# Mutating a minibinder against a TonB C-terminal domain

The target is a TonB C-terminal domain-containing protein from Cytophagales. Its binding site spans several strands, a neighbouring helical stretch and a loop, with aromatic and aliphatic side chains set among lysines.

Target sequence: MTFKYFNFPISTFVYTSLVGMMLVSCGGGETSYSLTKKETEKKEDFSDKDTYSTESEADVMAWVKEKPAYIGGKKEMYNFIKNNLIIPEEAKKAKVSGMVFVRFIVEKDGKITNPKIIKGLGHGCEEAAKNVIMSMPDWKPGMQEGKPVRVYHSLPIAFSSK

The starting binder, a helical design of 73 residues: SDEVLRFQGRVVDLFTRFMRDNGVFEPDSEPMSDREMRDFVERFMRENGLSLDDHPVIDDLIEYLNYDFYFKQ

Predicted starting complex, target first:
Amino acid sequence: MTFKYFNFPISTFVYTSLVGMMLVSCGGGETSYSLTKKETEKKEDFSDKDTYSTESEADVMAWVKEKPAYIGGKKEMYNFIKNNLIIPEEAKKAKVSGMVFVRFIVEKDGKITNPKIIKGLGHGCEEAAKNVIMSMPDWKPGMQEGKPVRVYHSLPIAFSSK
Amino acid sequence: SDEVLRFQGRVVDLFTRFMRDNGVFEPDSEPMSDREMRDFVERFMRENGLSLDDHPVIDDLIEYLNYDFYFKQ
């Protein structure tokens, strides 16, 4: 029906840049590897160290079949976030409601590193979201063929003005 | 890196609108089953020209639905 295509112009423009990513995608985690590599090669960073620095992400997998997981399961993870998230006073005053999305790396030993904001809300919510994620206990690492690997993981963090 | 993050942010913005347009944020909306969540995300992917083989995107959006529903209760 036409309502799908009524939104088409926005989707078309946004997803034109996605074609390159989709062309690399044949099935799974390989797609995200190519994406990370393209980003590091695409622009010369002023700090010429980013090709494969100590905070390098070159060996970080975008997806694995045996995903990293919060020990205790998703319910315990959500309860941890609910019980440990500190809502900023500015966010309370502004009555902010929504989700902050954070991407981070789950290391081979289950530690969380390198949090980046995918989508924020402002009003201090980005730092609050990073802080609660970084306060989590060690995760179960992602596994590839029985070996722990570094892998990206993303989480939404809910902020409610109730 | 920045370009990838901006892309991910645009996808999240589009999905947030999609959820709103489909009544997902309504106070008395019923919880989705795992199957219904998958179908909802796949419909979003199709309507926006995203590949159903893009597992990282699909996983992120299913997590969005799970978290939103879990804390709406």

All structures are predicted, and every outcome comes from comparing how the modelled interfaces score, with nothing measured. Each mutant is made from the best design so far, called the template. Mutations are always in the binder, and target residues are identified as such.

## N66Q

What does lengthening an amide in helix 3 with N66Q do? Predicted affinity is higher. N66 only grazes target K74 and Y78, whereas Q66 hydrogen-bonds to that lysine, probably thanks to its extra methylene. The pose shifts, and binder Y70 stops packing against target K75. This mutant becomes the template.

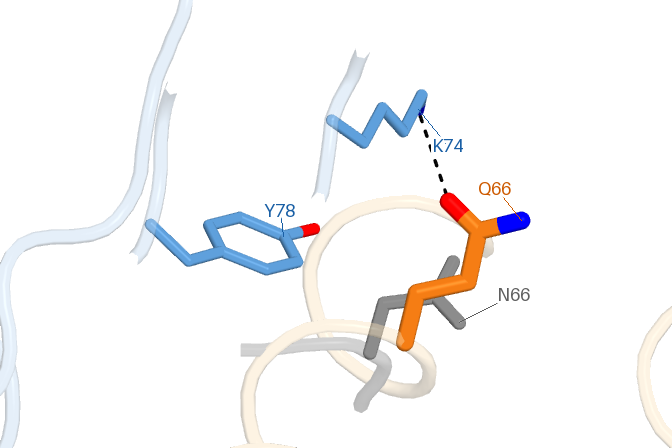
N66Q beside target K74 and Y78, with the old side chain gray, the new one orange and target residues blue. The close-ups each come from a single predicted structure, whose polar contacts are dashed; some don't hold up in repeat predictions, and the text doesn't count them.

## Q66F

How does an aromatic ring fare at the same position, in Q66F? It is far inferior by the score. F66 rests against target K74 but cannot form the glutamine's hydrogen bond, and in the shifted pose binder H55 loses its packing with target W63. The lysine seems to prefer a polar partner, and Q66 stays.

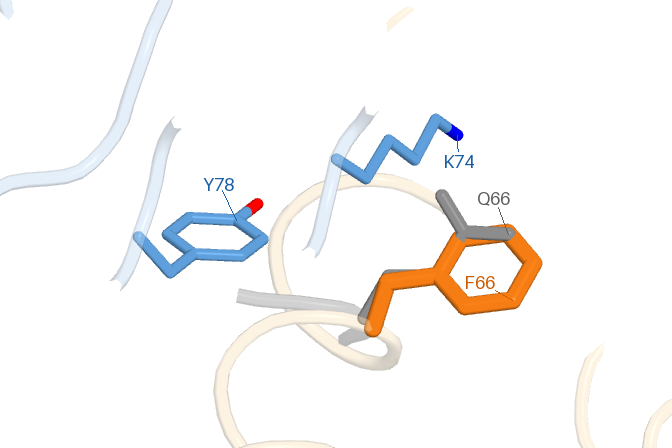
Q66F with target K74 and Y78.

## D13L and D59M

What happens when D13L and D59M make two acidic positions hydrophobic? Predicted affinity is much lower, and the binder cannot be placed with confidence. In the template, D13 forms a salt bridge with target K119, while D59 pairs with target K67 and hydrogen-bonds to target W63. Losing these charge pairs is a likely cause, though the two mutations cannot be judged separately. Both aspartates remain.

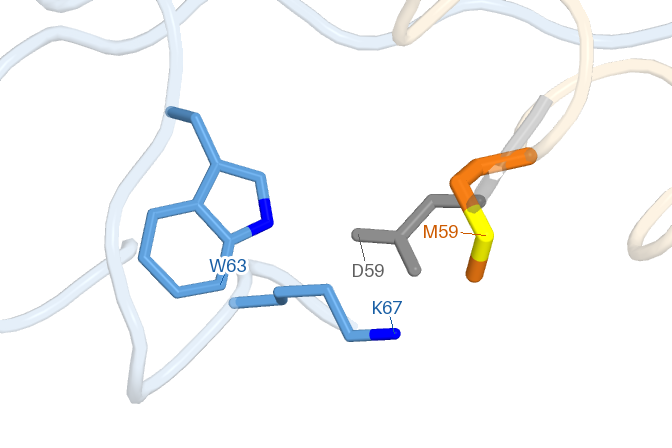
D59M with target W63 and K67.

## L14A and Y70F

What comes of trimming two side chains with L14A and Y70F? The score is about the same, so the template stands. Neither leucine nor alanine at binder position 14 has a lasting target contact. In a shifted pose, F70 still lies against target Y78 but lacks the tyrosine's hydrogen bond to target N79, suggesting that this bond is dispensable.

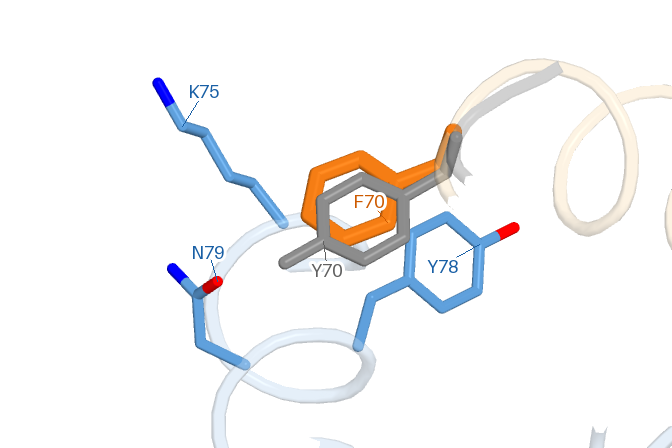
Y70F near target K75, Y78 and N79.

## L5Y

How does L5Y, early in helix 1, compare with the template? The mutant is far inferior by the score and is set aside. L5 sits against target R103 and K116, whose long side chains offer nonpolar surface below their charged tips. A tyrosine may be too bulky here, but there is no reliable pose in which to check.

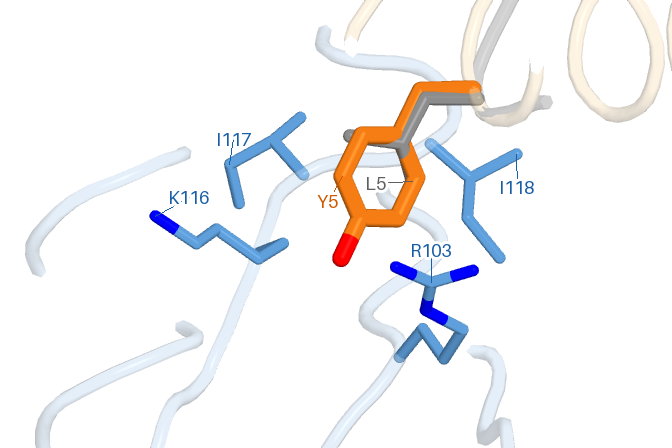
L5Y among target R103, K116, I117 and I118.

## Q8Y

And a tyrosine one turn along, in Q8Y? Predicted affinity is much lower, so Q8 is retained. The glutamine leans on target I118, while the mutant's placement is uncertain. A ring can suit an isoleucine in principle, but perhaps this spot needs a slimmer, more flexible side chain.

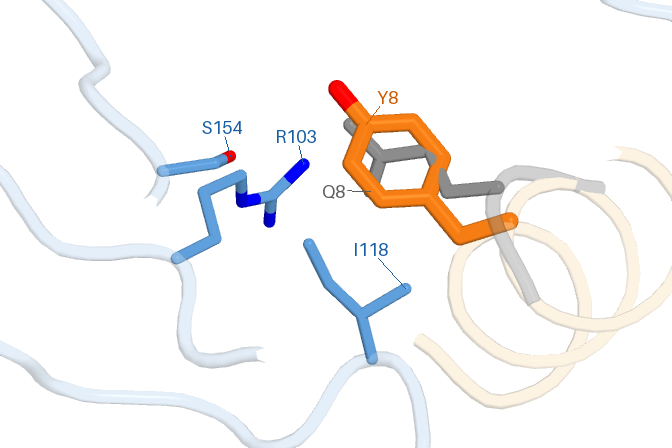
Q8Y with target R103, I118 and S154.

## E63D

What follows when E63D shortens an acid but keeps its charge? By the score, the result is far inferior. E63 makes a salt bridge with target K74, hydrogen-bonds to target Y78 and lies against target L155 and P156. With D63, no dependable pose emerges. Reach appears to matter as well as charge, and the template keeps glutamate.

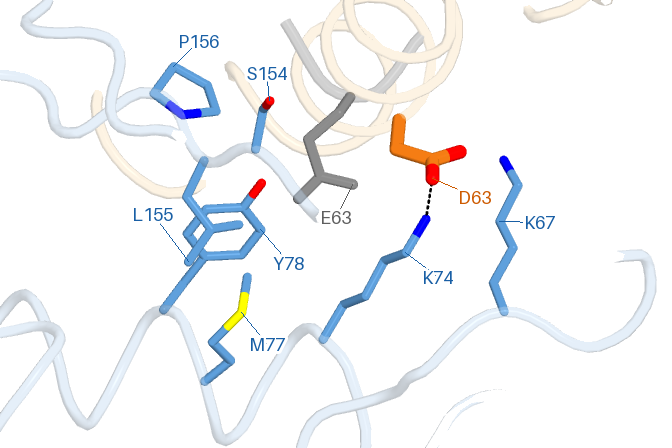
E63D amid target K74, Y78, L155 and P156.

## S1W and F71W

What do tryptophans near both ends, S1W and F71W, do? They give a much lower predicted affinity and are not kept. In the template, S1 just brushes target R103 and F71 contacts target A158. The mutant has no trustworthy pose, and this pair alone cannot show which large ring is responsible.

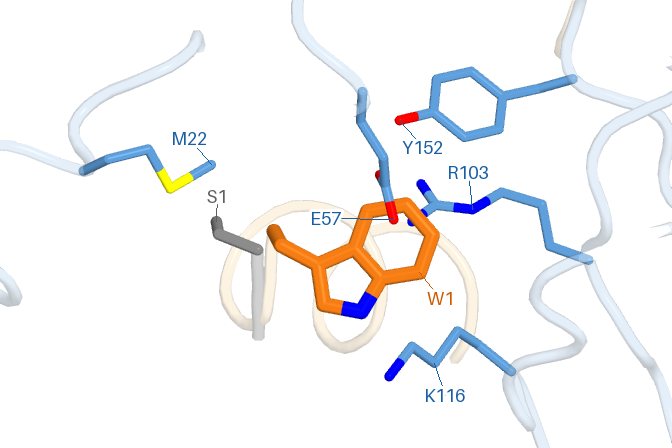
S1W near target R103, K116 and Y152.

## H55P

How does H55P play out in helix 3? The mutant is inferior by the score, and H55 stays. Both histidine and proline pack against target W63, so the contacts do not explain the loss. Proline's constrained backbone may alter the local geometry, which would fit the shift in pose.

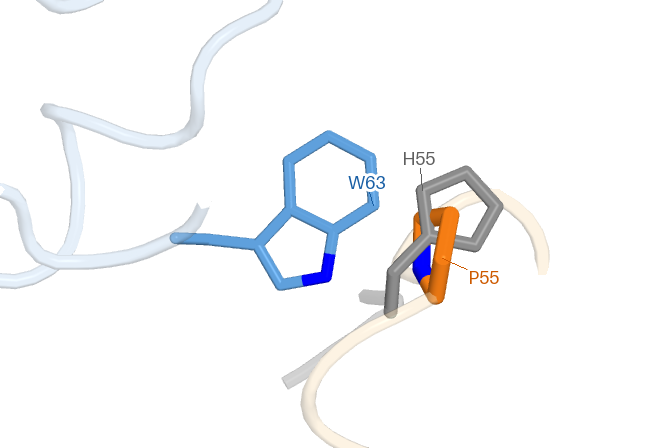
H55P next to target W63.

## E3K and Y67N

What is the effect of a charge reversal, E3K, together with Y67N? Predicted affinity is far lower, with no convincing pose, and neither mutation is kept. E3 has no stable partner on the target. Y67, however, nestles among target Y78, M99, P156, I157 and A158, and hydrogen-bonds to the backbone of the last. A small amide could hardly fill that space, making Y67N the likelier cause, although it is not isolated.

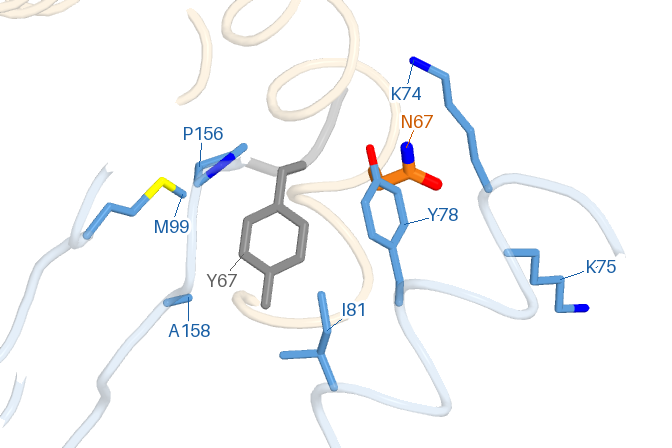
Y67N with target Y78, M99, P156 and A158.

## Y70H

How does the smaller, more polar ring of Y70H perform? It scores as inferior, leaving the template unchanged. Y70 packs with target Y78 and hydrogen-bonds to target N79, whereas H70 holds no steady contact and the binder adopts a different pose. Since phenylalanine is tolerated here, the loss of hydrophobic ring packing probably matters more than the missing hydroxyl.

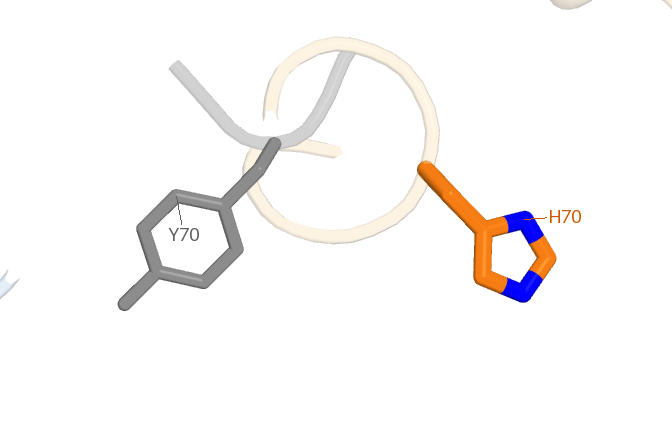
A close view of Y70H on the binder.

## E3P and D60L

What happens when E3P and D60L replace acids in helices 1 and 3? Predicted affinity is much higher. Binder position 3 has no consistent target contact before or after. D60 only skims target S154, but L60 packs against target F101 and I118 as the pose shifts and binder Q8 loses its packing on that isoleucine.

Leucine plausibly suits this hydrophobic strand surface better than a carboxylate, which is costly to bury, though E3P may also contribute. Both mutations enter the template.

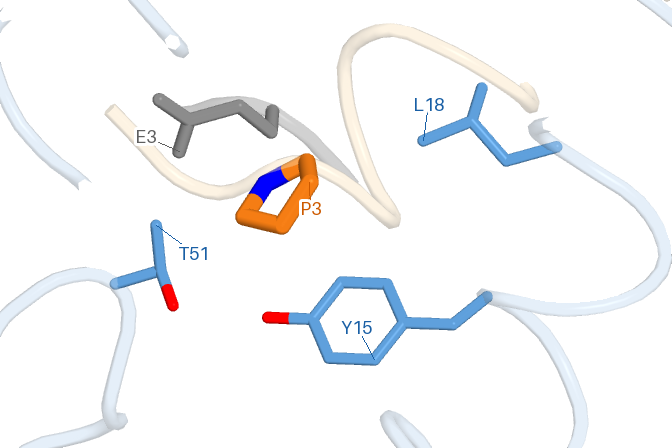
E3P with target Y15, L18 and T51.

## L50I and D68Y

Where do L50I, in a loop, and D68Y, in helix 3, leave the design? It is superior by the score and becomes the template. I50 gains a faint contact with target F6, where L50 has no steady partner. Y68 settles against target M99, which D68 hardly reaches. The pose shifts, and binder L60 eases away from target I118. Covering the methionine with a ring could explain the gain, but neither mutation is tested alone.

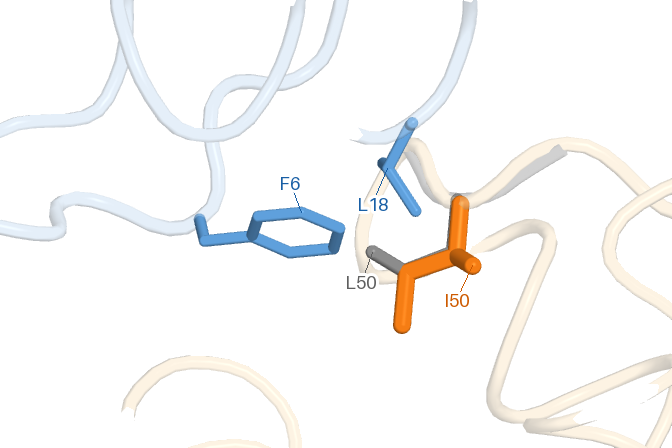
L50I near target F6 and L18.

## R10F and H55L

Do the more hydrophobic side chains of R10F and H55L change anything? Predicted affinity is essentially level, and neither is carried forward. Binder position 10 has no persistent target contact in either form, and L55 packs against target W63 as H55 does, so histidine seems inessential there. In the shifted pose binder F7 meets target Y15, with no evident net benefit.

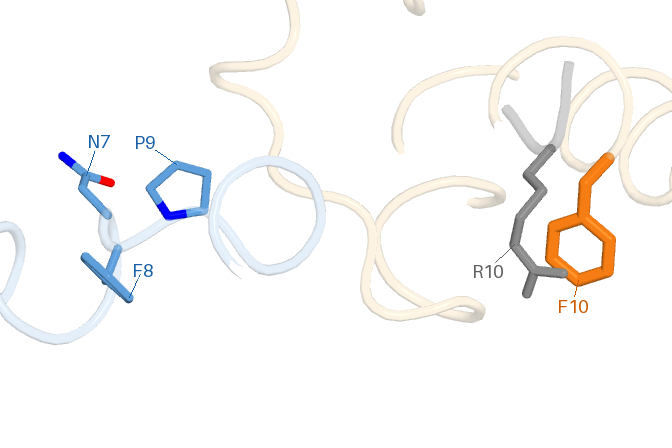
R10F beside target N7, F8 and P9.

## V12S

What does a small polar residue do in helix 1, in V12S? Predicted affinity is lower. V12 lies against target F101 and K119, while S12 keeps only the phenylalanine contact. As the pose shifts, binder L60 gains packing with target F101 and binder E63 with target P156, apparently too little to replace the valine's nonpolar surface. V12 stays.

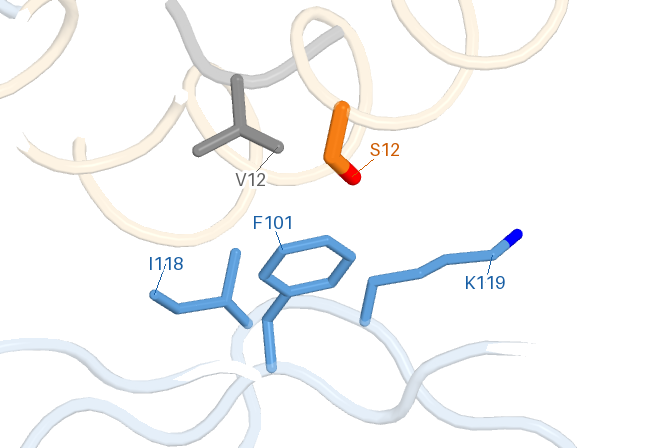
V12S with target F101, I118 and K119.

## L60F

How does enlarging a hydrophobic residue with L60F turn out? The mutant is inferior by the score, so leucine remains. In this template L60 only lightly touches target F101, I118 and S154, whereas F60 packs against them all. Binder Q8 also gains target I118, and binder E63 gains target L155. These added contacts do not explain the decline; possibly the ring pushes the binder into a less favorable position.

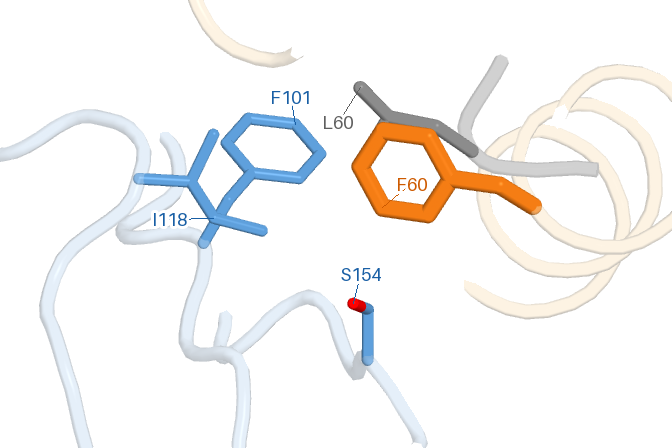
L60F among target F101, I118 and S154.

## F71W

What does F71W do by itself? The score hardly moves, and the template keeps F71. The pose shifts, and the phenylalanine's packing with target Y78 gives way to tryptophan's with target A158 and S160. This tolerance points toward S1W as the problem in the earlier pair, although the template has changed since then.

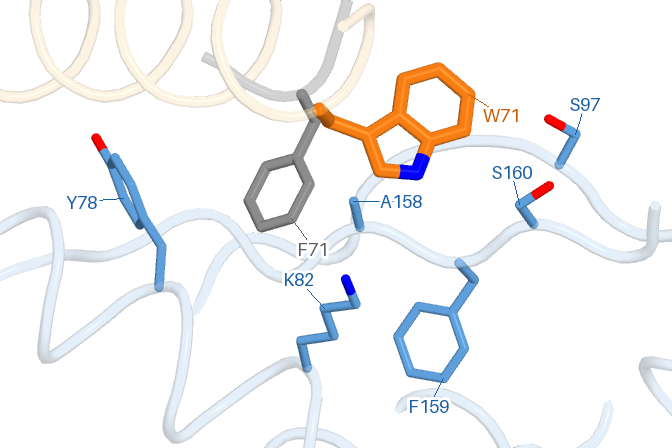
F71W near target Y78, A158 and S160.

## D53I and Y67P

What results from D53I in a loop together with Y67P in helix 3? Predicted affinity is lower, and both are dropped. Neither residue at binder position 53 engages the target steadily. P67 retains target Y78 and M99 but loses the packing with target P156, I157 and A158, along with the backbone hydrogen bond. The pose shifts, and binder Y70 loses its bond to target N79. These losses and proline's tendency to disrupt helices suggest Y67P as the cause, without excluding D53I.

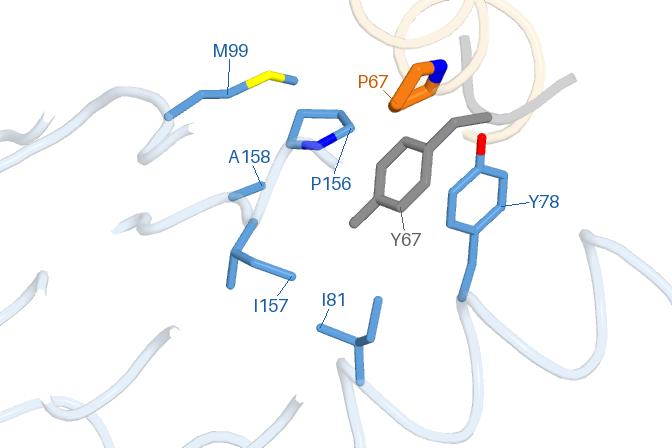
Y67P amid target Y78, M99, P156, I157 and A158.

## The final design and what the target wants

The best design is the L50I and D68Y mutant, which also carries E3P, D60L and N66Q. Its predicted affinity is far higher than the starting binder's, and its interface is modelled with confidence.

Final sequence: SDPVLRFQGRVVDLFTRFMRDNGVFEPDSEPMSDREMRDFVERFMRENGISLDDHPVIDLLIEYLQYYFYFKQ

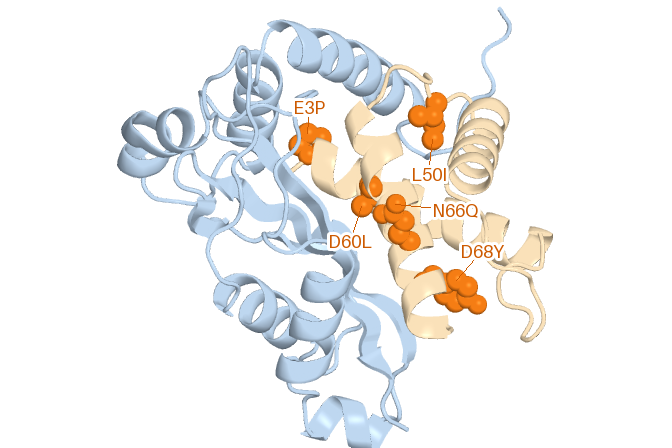
The whole final complex, with the target pale blue, the binder pale orange and side chains that differ from the start as orange spheres.

The predictions favor a binder that covers the target's hydrophobic surface while giving nearby lysines polar partners. Binder D13, D59 and E63 pair with target K119, K67 and K74 respectively, and binder Q66 also hydrogen-bonds to target K74. Length appears important there, with glutamate preferred to aspartate at 63 and glutamine to asparagine at 66.

On binder helix 3, the models favor tyrosine at 67, for both packing and a backbone hydrogen bond, and a tyrosine or phenylalanine at 70 against target Y78. Leucine at 60 and tyrosine at 68, each introduced alongside another mutation, appear better suited than aspartates to the surface around target F101 and M99. On helix 1, the preferred residues are L5, Q8 and V12, all modest in size. Binder position 55 seems to accept leucine, and 71 tryptophan.

The predictions argue against aromatic rings at binder positions 5, 8, 60 and 66, smaller polar residues at 12, 70 and probably 67, and proline at 55 and probably 67. They also discourage removing D13 and D59 together. Side chains that match the local shape and chemistry are favored over those that simply add contacts.